The starting design was a 71-residue minibinder that laid its first strand along a strand of the target, a lipoyl-binding domain-containing protein from Bacillaceae, and rested its helix on the neighbouring surface. All structures and binding effects here are computed estimates that only experiments could confirm.

Target sequence: MTKLELITQEWMSQEIVTSPLYGTIEEVLIGTNQRVDEWEPLFIIKNLNGTFQQITVGISGILSKLNVSKNDQITPGFVMAHIIPDK

Starting binder: SREIRQQQRLEDLDEPIPEEEVENMLEHMAEAMRKAYEEMYGEPFEVEAEVEDLGGGLVWLFSFKFRPVNQ

Folding the sequences together gives this model.
Amino acid sequence: MTKLELITQEWMSQEIVTSPLYGTIEEVLIGTNQRVDEWEPLFIIKNLNGTFQQITVGISGILSKLNVSKNDQITPGFVMAHIIPDK
Amino acid sequence: SREIRQQQRLEDLDEPIPEEEVENMLEHMAEAMRKAYEEMYGEPFEVEAEVEDLGGGLVWLFSFKFRPVNQ
């Protein structure tokens, strides 16, 4: 019962952060189980063209899963993190 | 009815990104996220997606709405 409840809650309440582009992770500005504030910088990514971009999200919550590290290669749509939103 | 709304911002720290390139990003992100939610919840999802230039091609706001197809 408890295990099934956690799985169901996780599926119903998770938001995902995705990469928009081909490139690499330059910096990871957030850690697992760390609080995320609305529009707080989460990642700095390096585009294949050599320019840098910053990724933020419009919710607050707890970062529940972090799928990337510095220097990892990323593609459009790759899921970089999961966030459990506050509400 | 169930709806998941998400917003993500992309801020270019160097040079403006062409709108055509950003719209291509939107399409790829929307489809990947739709598939991710379909896998998470075990049912088909549909997505509505749009992108807005918040300042000179340097800050882009991606907005997504996800809904189960059978709802």

The binder's Gln7, Arg9, Glu11 and Leu13 paired backbone to backbone with target Gly58, Thr56, Gln54 and Phe52, respectively. Along the helix, binder Met25 lay against target Pro20 and Leu21, Met33 against target Ile16 and Thr18, and Tyr41 against target Trp11 and Met12. Each change below was made in the binder and compared with the current lead, initially this design.

The first variant was Q6S+M29D. Gln6 had packed against target Glu15 and hydrogen-bonded to the target's Ile16 backbone, while Met29 rested on target Pro20. The pair ranked worse. Ser6 only grazed the old partners, and Asp29 stayed on Pro20 and bonded to target Thr18, but binder Gln8 and His28 lost their packing on target Ile55 and Pro76. Either the shorter reach of serine or a charge beside the proline ring could have been responsible.

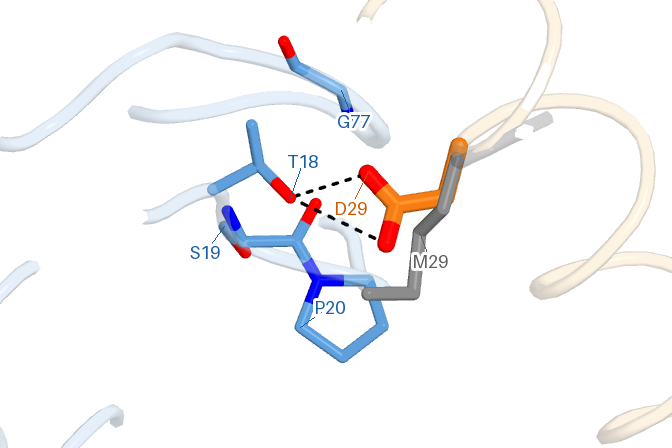
M29D near target Thr18, Ser19, Pro20 and Gly77, with the old side chain gray, the new one orange and target residues blue. Dashes in these pictures mark polar contacts in a single prediction; only those that persist from model to model count as bonds in the text.

M33N replaced the helix methionine lying against target Ile16 and Thr18. Predicted affinity stayed about level, and the change was not kept. Asn33 lost Ile16 but still touched Thr18 and now hydrogen-bonded to it, so the polar gain may have offset the lost packing.

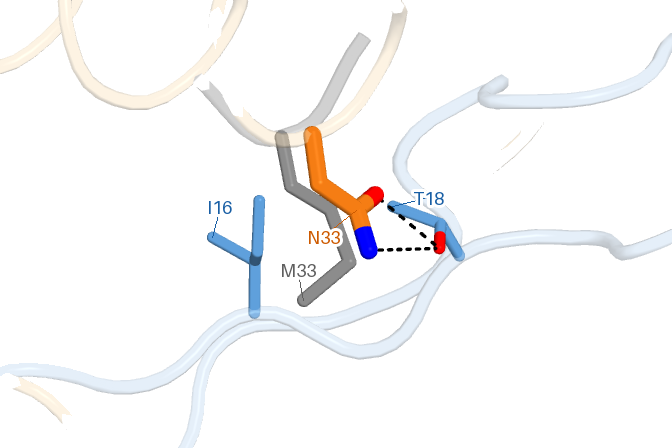
M33N beside target Ile16 and Thr18.

D12R reversed the charge at the end of the first strand, where Asp12 leaned on target Gln53. It ranked far worse. The complex could not be modelled reliably, so there were no new contacts to explain the drop. A long, positive side chain may have fitted poorly beside the paired strands.

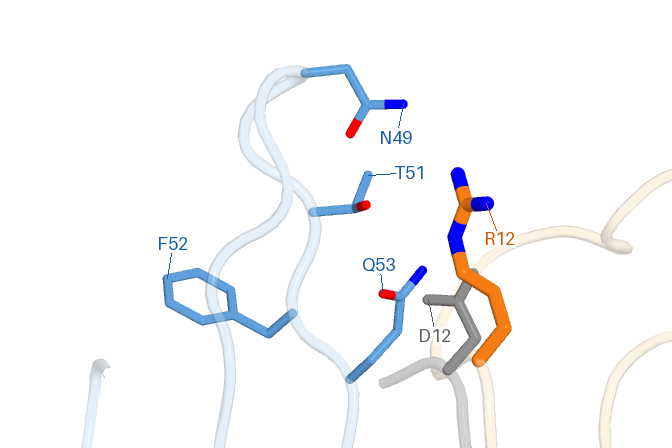
D12R with target Asn49, Thr51, Phe52 and Gln53.

D12T exchanged the same aspartate, against target Gln53, for a small neutral residue. This variant ranked better and became the current lead. Thr12 hydrogen-bonded to Gln53, and binder Tyr37 picked up packing on target Glu15. Threonine offers a hydroxyl on a short, branched side chain that favors strand geometry, and either feature could have helped.

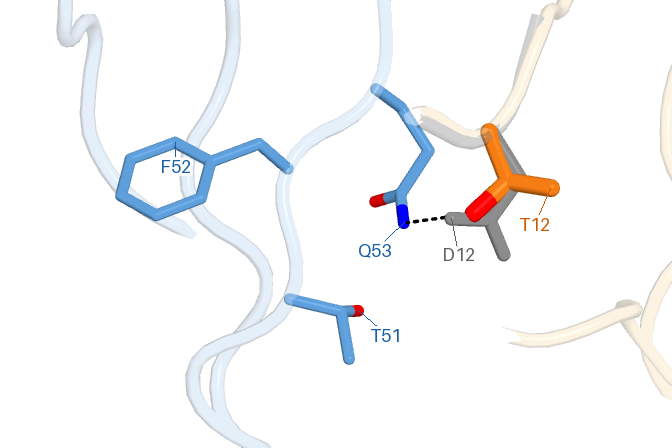
D12T next to target Thr51, Phe52 and Gln53.

In I4M+E21D, the strand residue Ile4 had touched target Glu15, and the helix residue Glu21 had only brushed target Asn47. The score was essentially unchanged, so neither was carried forward. Met4 settled on target Met12 instead, Asp21 had no lasting partner, and binder Tyr37 came off Glu15. These contacts appeared to be minor or interchangeable in this design.

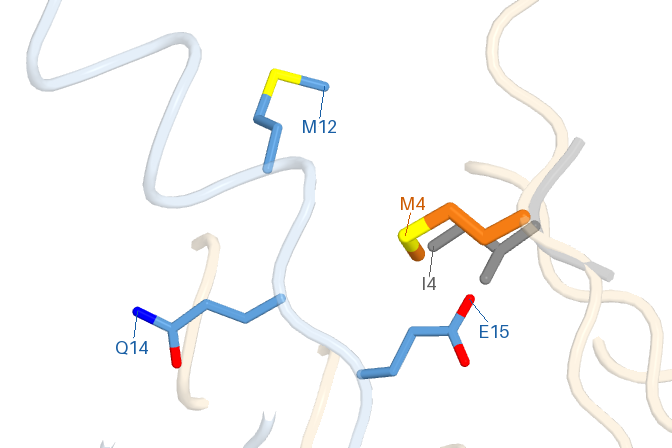
I4M near target Met12, Gln14 and Glu15.

R9Q+A32G altered both strand and helix. Arg9 had lain against target Trp39 while its backbone paired with target Thr56, and Ala32 had touched target Gly77. Predicted affinity rose, and both changes joined the current lead. Gln9 preserved the arginine's contacts, whereas Gly32 merely skimmed target Gly77 and Val79. Binder Tyr37 gained a hydrogen bond to the target's Gln14 backbone, although binder Ile4, Gln7 and Gln8 lost packing on target Glu15, Trp39 and Val57, respectively. Removing the alanine methyl may have let the helix settle differently, but neither change was tested alone.

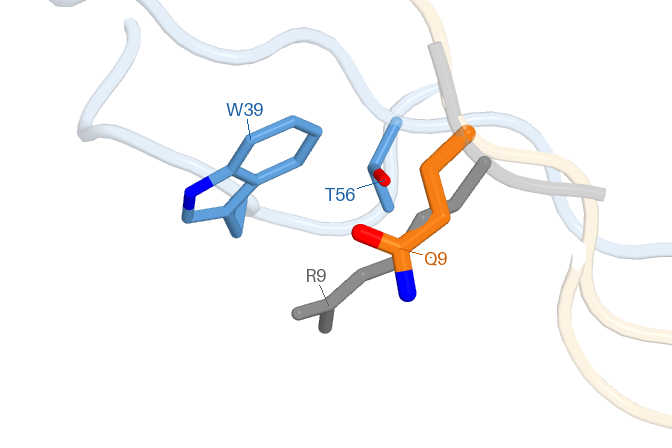
R9Q beside target Trp39 and Thr56.

Y37L removed the helix tyrosine that bonded to the target's Gln14 backbone and packed against target Ile16. It ranked about the same, and tyrosine stayed. Leu37 made no persistent contact with the target, which suggested that the tyrosine's interactions contributed less than their appearance implied.

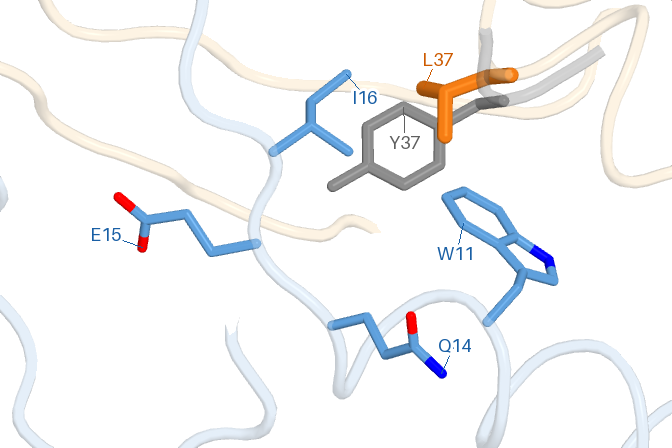
Y37L with target Trp11, Gln14, Glu15 and Ile16.

D14V changed the loop after the first strand, where Asp14 touched target Thr51 and hydrogen-bonded to the target's Phe52 backbone. The variant was inferior by the score. Val14 held on to neither partner. A carboxylate can accept a hydrogen bond from a backbone amide and a valine side chain cannot, which probably accounted for the loss.

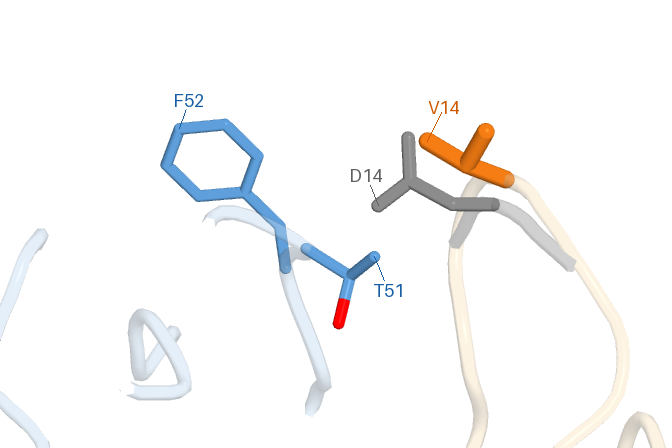
D14V next to target Thr51 and Phe52.

T12L+M25Y enlarged Thr12, by then only in light contact with target Phe52 and Gln53, and Met25, which covered target Pro20 and Leu21. Predicted affinity fell. Yet Leu12 packed against Gln53, Tyr25 kept the methionine's partners and bonded to target Asn47 and Gln53, and binder Leu13 gained packing on target Gln53 and Gln54. Binder Met40 did lose target Gln14, but the contacts hardly explained the result. The extra bulk may have been awkward at either position.

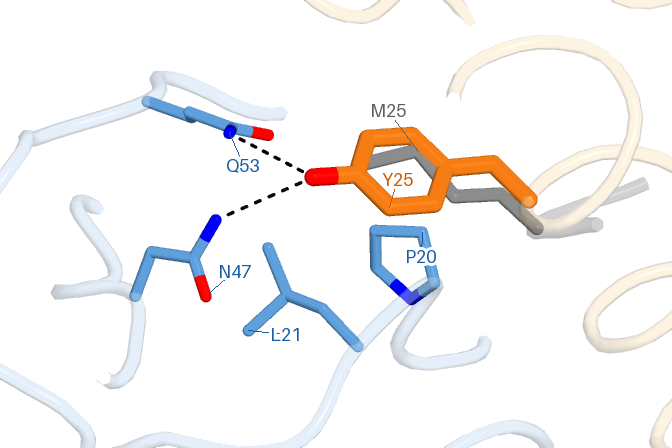
M25Y among target Pro20, Leu21, Asn47 and Gln53.

M33Q put an amide of similar length in place of Met33, which in the current lead rested on target Thr18. The ranking hardly moved, and methionine was retained. Gln33 reached both target Ile16 and Thr18 and hydrogen-bonded to the latter. The new bond may only have repaid the cost of taking a polar group out of water.

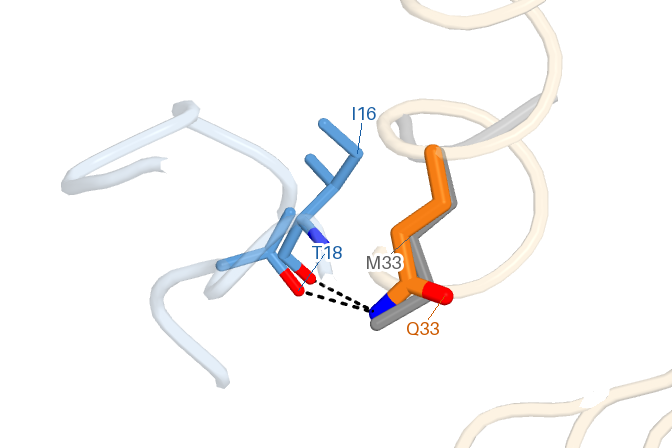
M33Q beside target Ile16 and Thr18.

Y41L came at the end of the helix, where Tyr41 now made only glancing contact with target Trp11, Met12, Ser13 and Gln14. It was superior by the score and was carried forward. Leu41 just brushed Trp11, and binder Met40 lost its packing on Gln14, so no new contact accounted for the gain. Perhaps the smaller, helix-favoring leucine suited a spot where the aromatic ring had little to do.

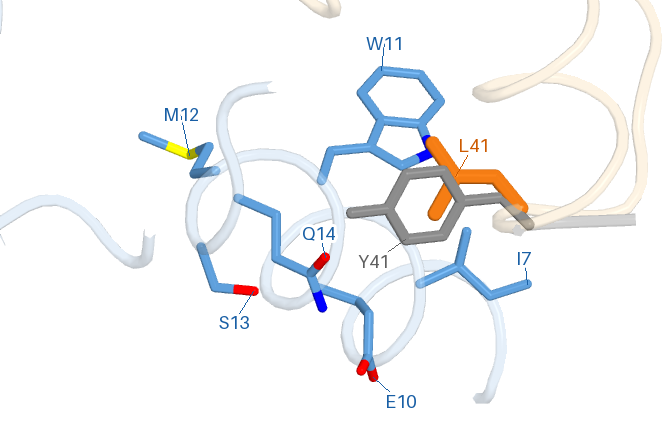
Y41L with target Ile7, Glu10, Trp11, Met12, Ser13 and Gln14.

M33K+K35A paired two helix changes, one at Met33 on target Thr18 and one at Lys35, which had no regular target partner. Predicted affinity was about the same, and neither was adopted. Lys33 lay along target Ile16 and Thr18 and bonded to the Ile16 backbone, while Ala35 stayed unengaged. Lysine's long hydrocarbon stem plausibly stood in for methionine.

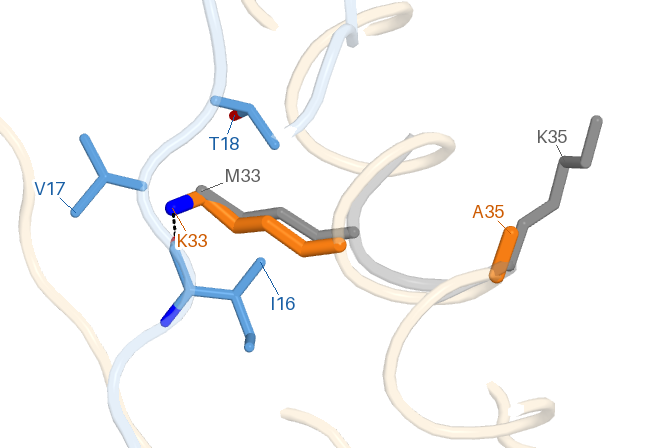
M33K+K35A with target Ile16, Val17 and Thr18.

E21D+M25L shortened Glu21, which now hydrogen-bonded to target Asn47, and replaced Met25 over target Pro20 and Leu21. This variant ranked far worse. Asp21 lost touch with the target, while Leu25 kept the methionine's partners. Elsewhere, binder Tyr37 lost its bond to target Gln14, though binder Gln8, Leu10 and Thr12 gained contacts with target Val57, Leu21 and Gln53. Branched leucine may have fitted less well than flexible methionine, or the Asn47 bond may have mattered. E21D had seemed harmless alongside I4M, but Glu21 had scarcely engaged the target then, so the blame could not be assigned.

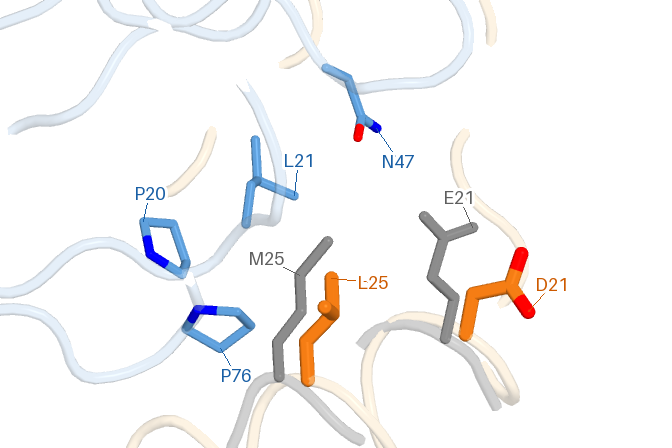
E21D+M25L near target Pro20, Leu21, Asn47 and Pro76.

M33K was then tried alone, again replacing the methionine on target Thr18. It ranked level with the current lead, which stayed in place. Lys33 repeated its packing and its bond to the target's Ile16 backbone, and binder Leu10, Thr12 and Ala36 gained contacts with target Ile55, Gln53 and Ile16. Evidently K35A had not been masking a substantial effect of this change.

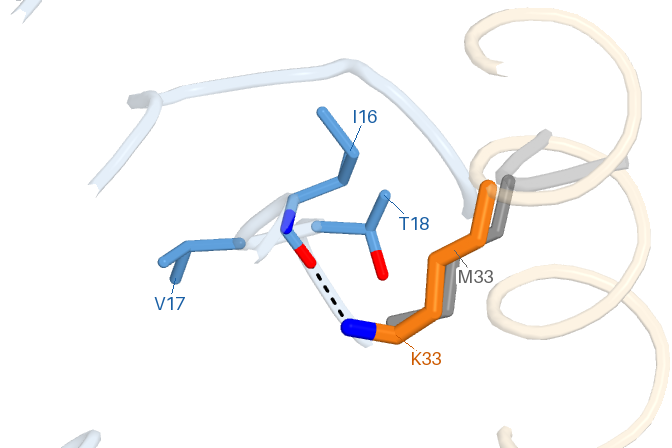
M33K beside target Ile16, Val17 and Thr18.

E11I placed a hydrophobic residue in the first strand, where the Glu11 backbone paired with target Gln54. Predicted affinity fell sharply. The binder shifted, with Ile11 packing against target Pro20 and Ile55. Binder Gln7 gave up its backbone pairing with target Gly58 and took over Gln6's contacts with target Glu15 and Ile16, while binder Gln9 met target Val17. The isoleucine may have been drawn to the hydrophobic patch, pulling the strand out of register.

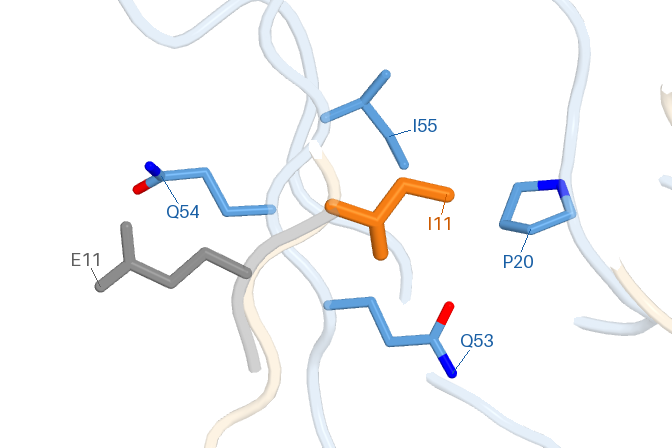
E11I with target Pro20, Gln53, Gln54 and Ile55, the old binder laid onto the new pose.

L13P altered the loop leucine that both packed against target Phe52 and paired with its backbone. It ranked worse. Pro13 made only faint contact with Phe52, even as binder Thr12 gained packing and a hydrogen bond with target Gln53. Proline lacks an amide hydrogen and restricts the backbone, so it probably disrupted the end of the pairing as well as removing leucine's reach.

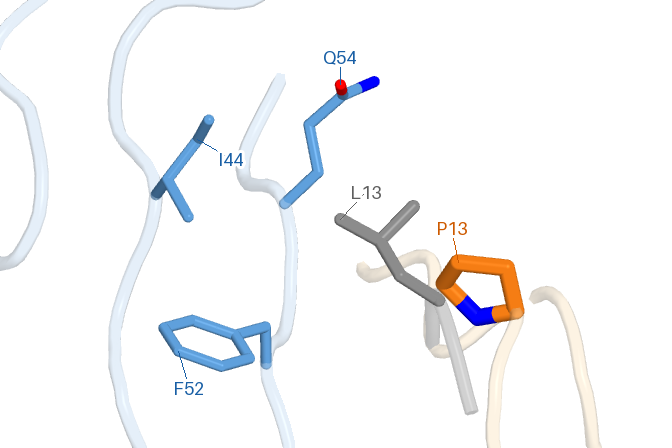
L13P near target Ile44, Phe52 and Gln54.

I17Y introduced an aromatic ring farther along that loop, where Ile17 had only grazed target Gln53. The variant was far inferior by the score. Tyr17 packed against Gln53 and bonded to it and to target Asn47, and binder Leu10 and Ala36 gained packing on target Ile55 and Ile16. These gains left the drop unexplained, though isoleucine may have been supporting the binder's own loop shape.

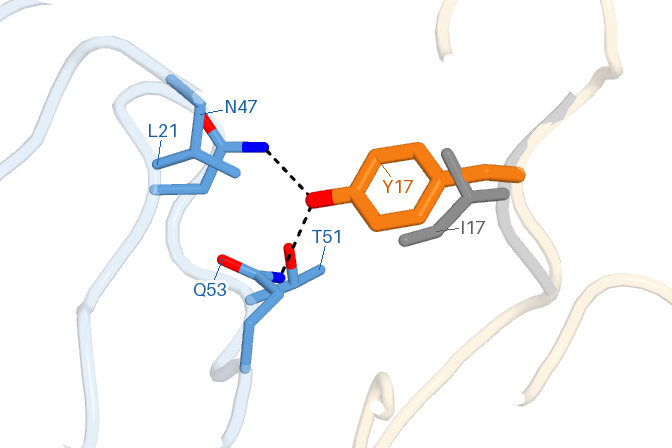
I17Y among target Leu21, Asn47, Thr51 and Gln53.

The best design overall carried R9Q+D12T+A32G+Y41L. It ranked far better than the start, and its interface was predicted with confidence.

Final binder: SREIRQQQQLETLDEPIPEEEVENMLEHMAEGMRKAYEEMLGEPFEVEAEVEDLGGGLVWLFSFKFRPVNQ

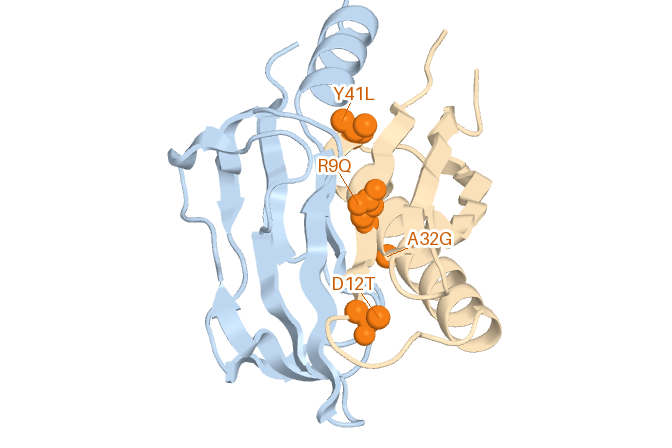
The whole final complex, with the target pale blue, the binder pale orange and side chains that differ from the start as orange spheres.

Taken together, the predictions favored a binder strand held in register against the target's Phe52 to Gly58 stretch, through the backbones of binder positions 7, 9, 11 and 13. Around that pairing, they favored small, polar threonine at 12, leucine at 13 against target Phe52, and aspartate at 14 to bond to that residue's backbone. The best design also used Gln6 and Gln8 to reach the target backbone at Ile16 and Thr18, Gln9 to cover target Trp39, and Leu10 to cover target Pro20.

On the binder's helix, the favored arrangement kept flexible, hydrophobic Met25 and Met29 over target Pro20 and Glu21 within reach of target Asn47, although these were only tested in paired changes. Leucine was preferred to tyrosine at 41, and Gly32 was supported only together with Gln9. Position 33 tolerated several polar side chains, and 37 tolerated leucine. The changes to avoid were isoleucine at 11, arginine at 12, proline at 13, valine at 14 and tyrosine at 17. Extra hydrogen bonds alone were a poor guide to predicted affinity.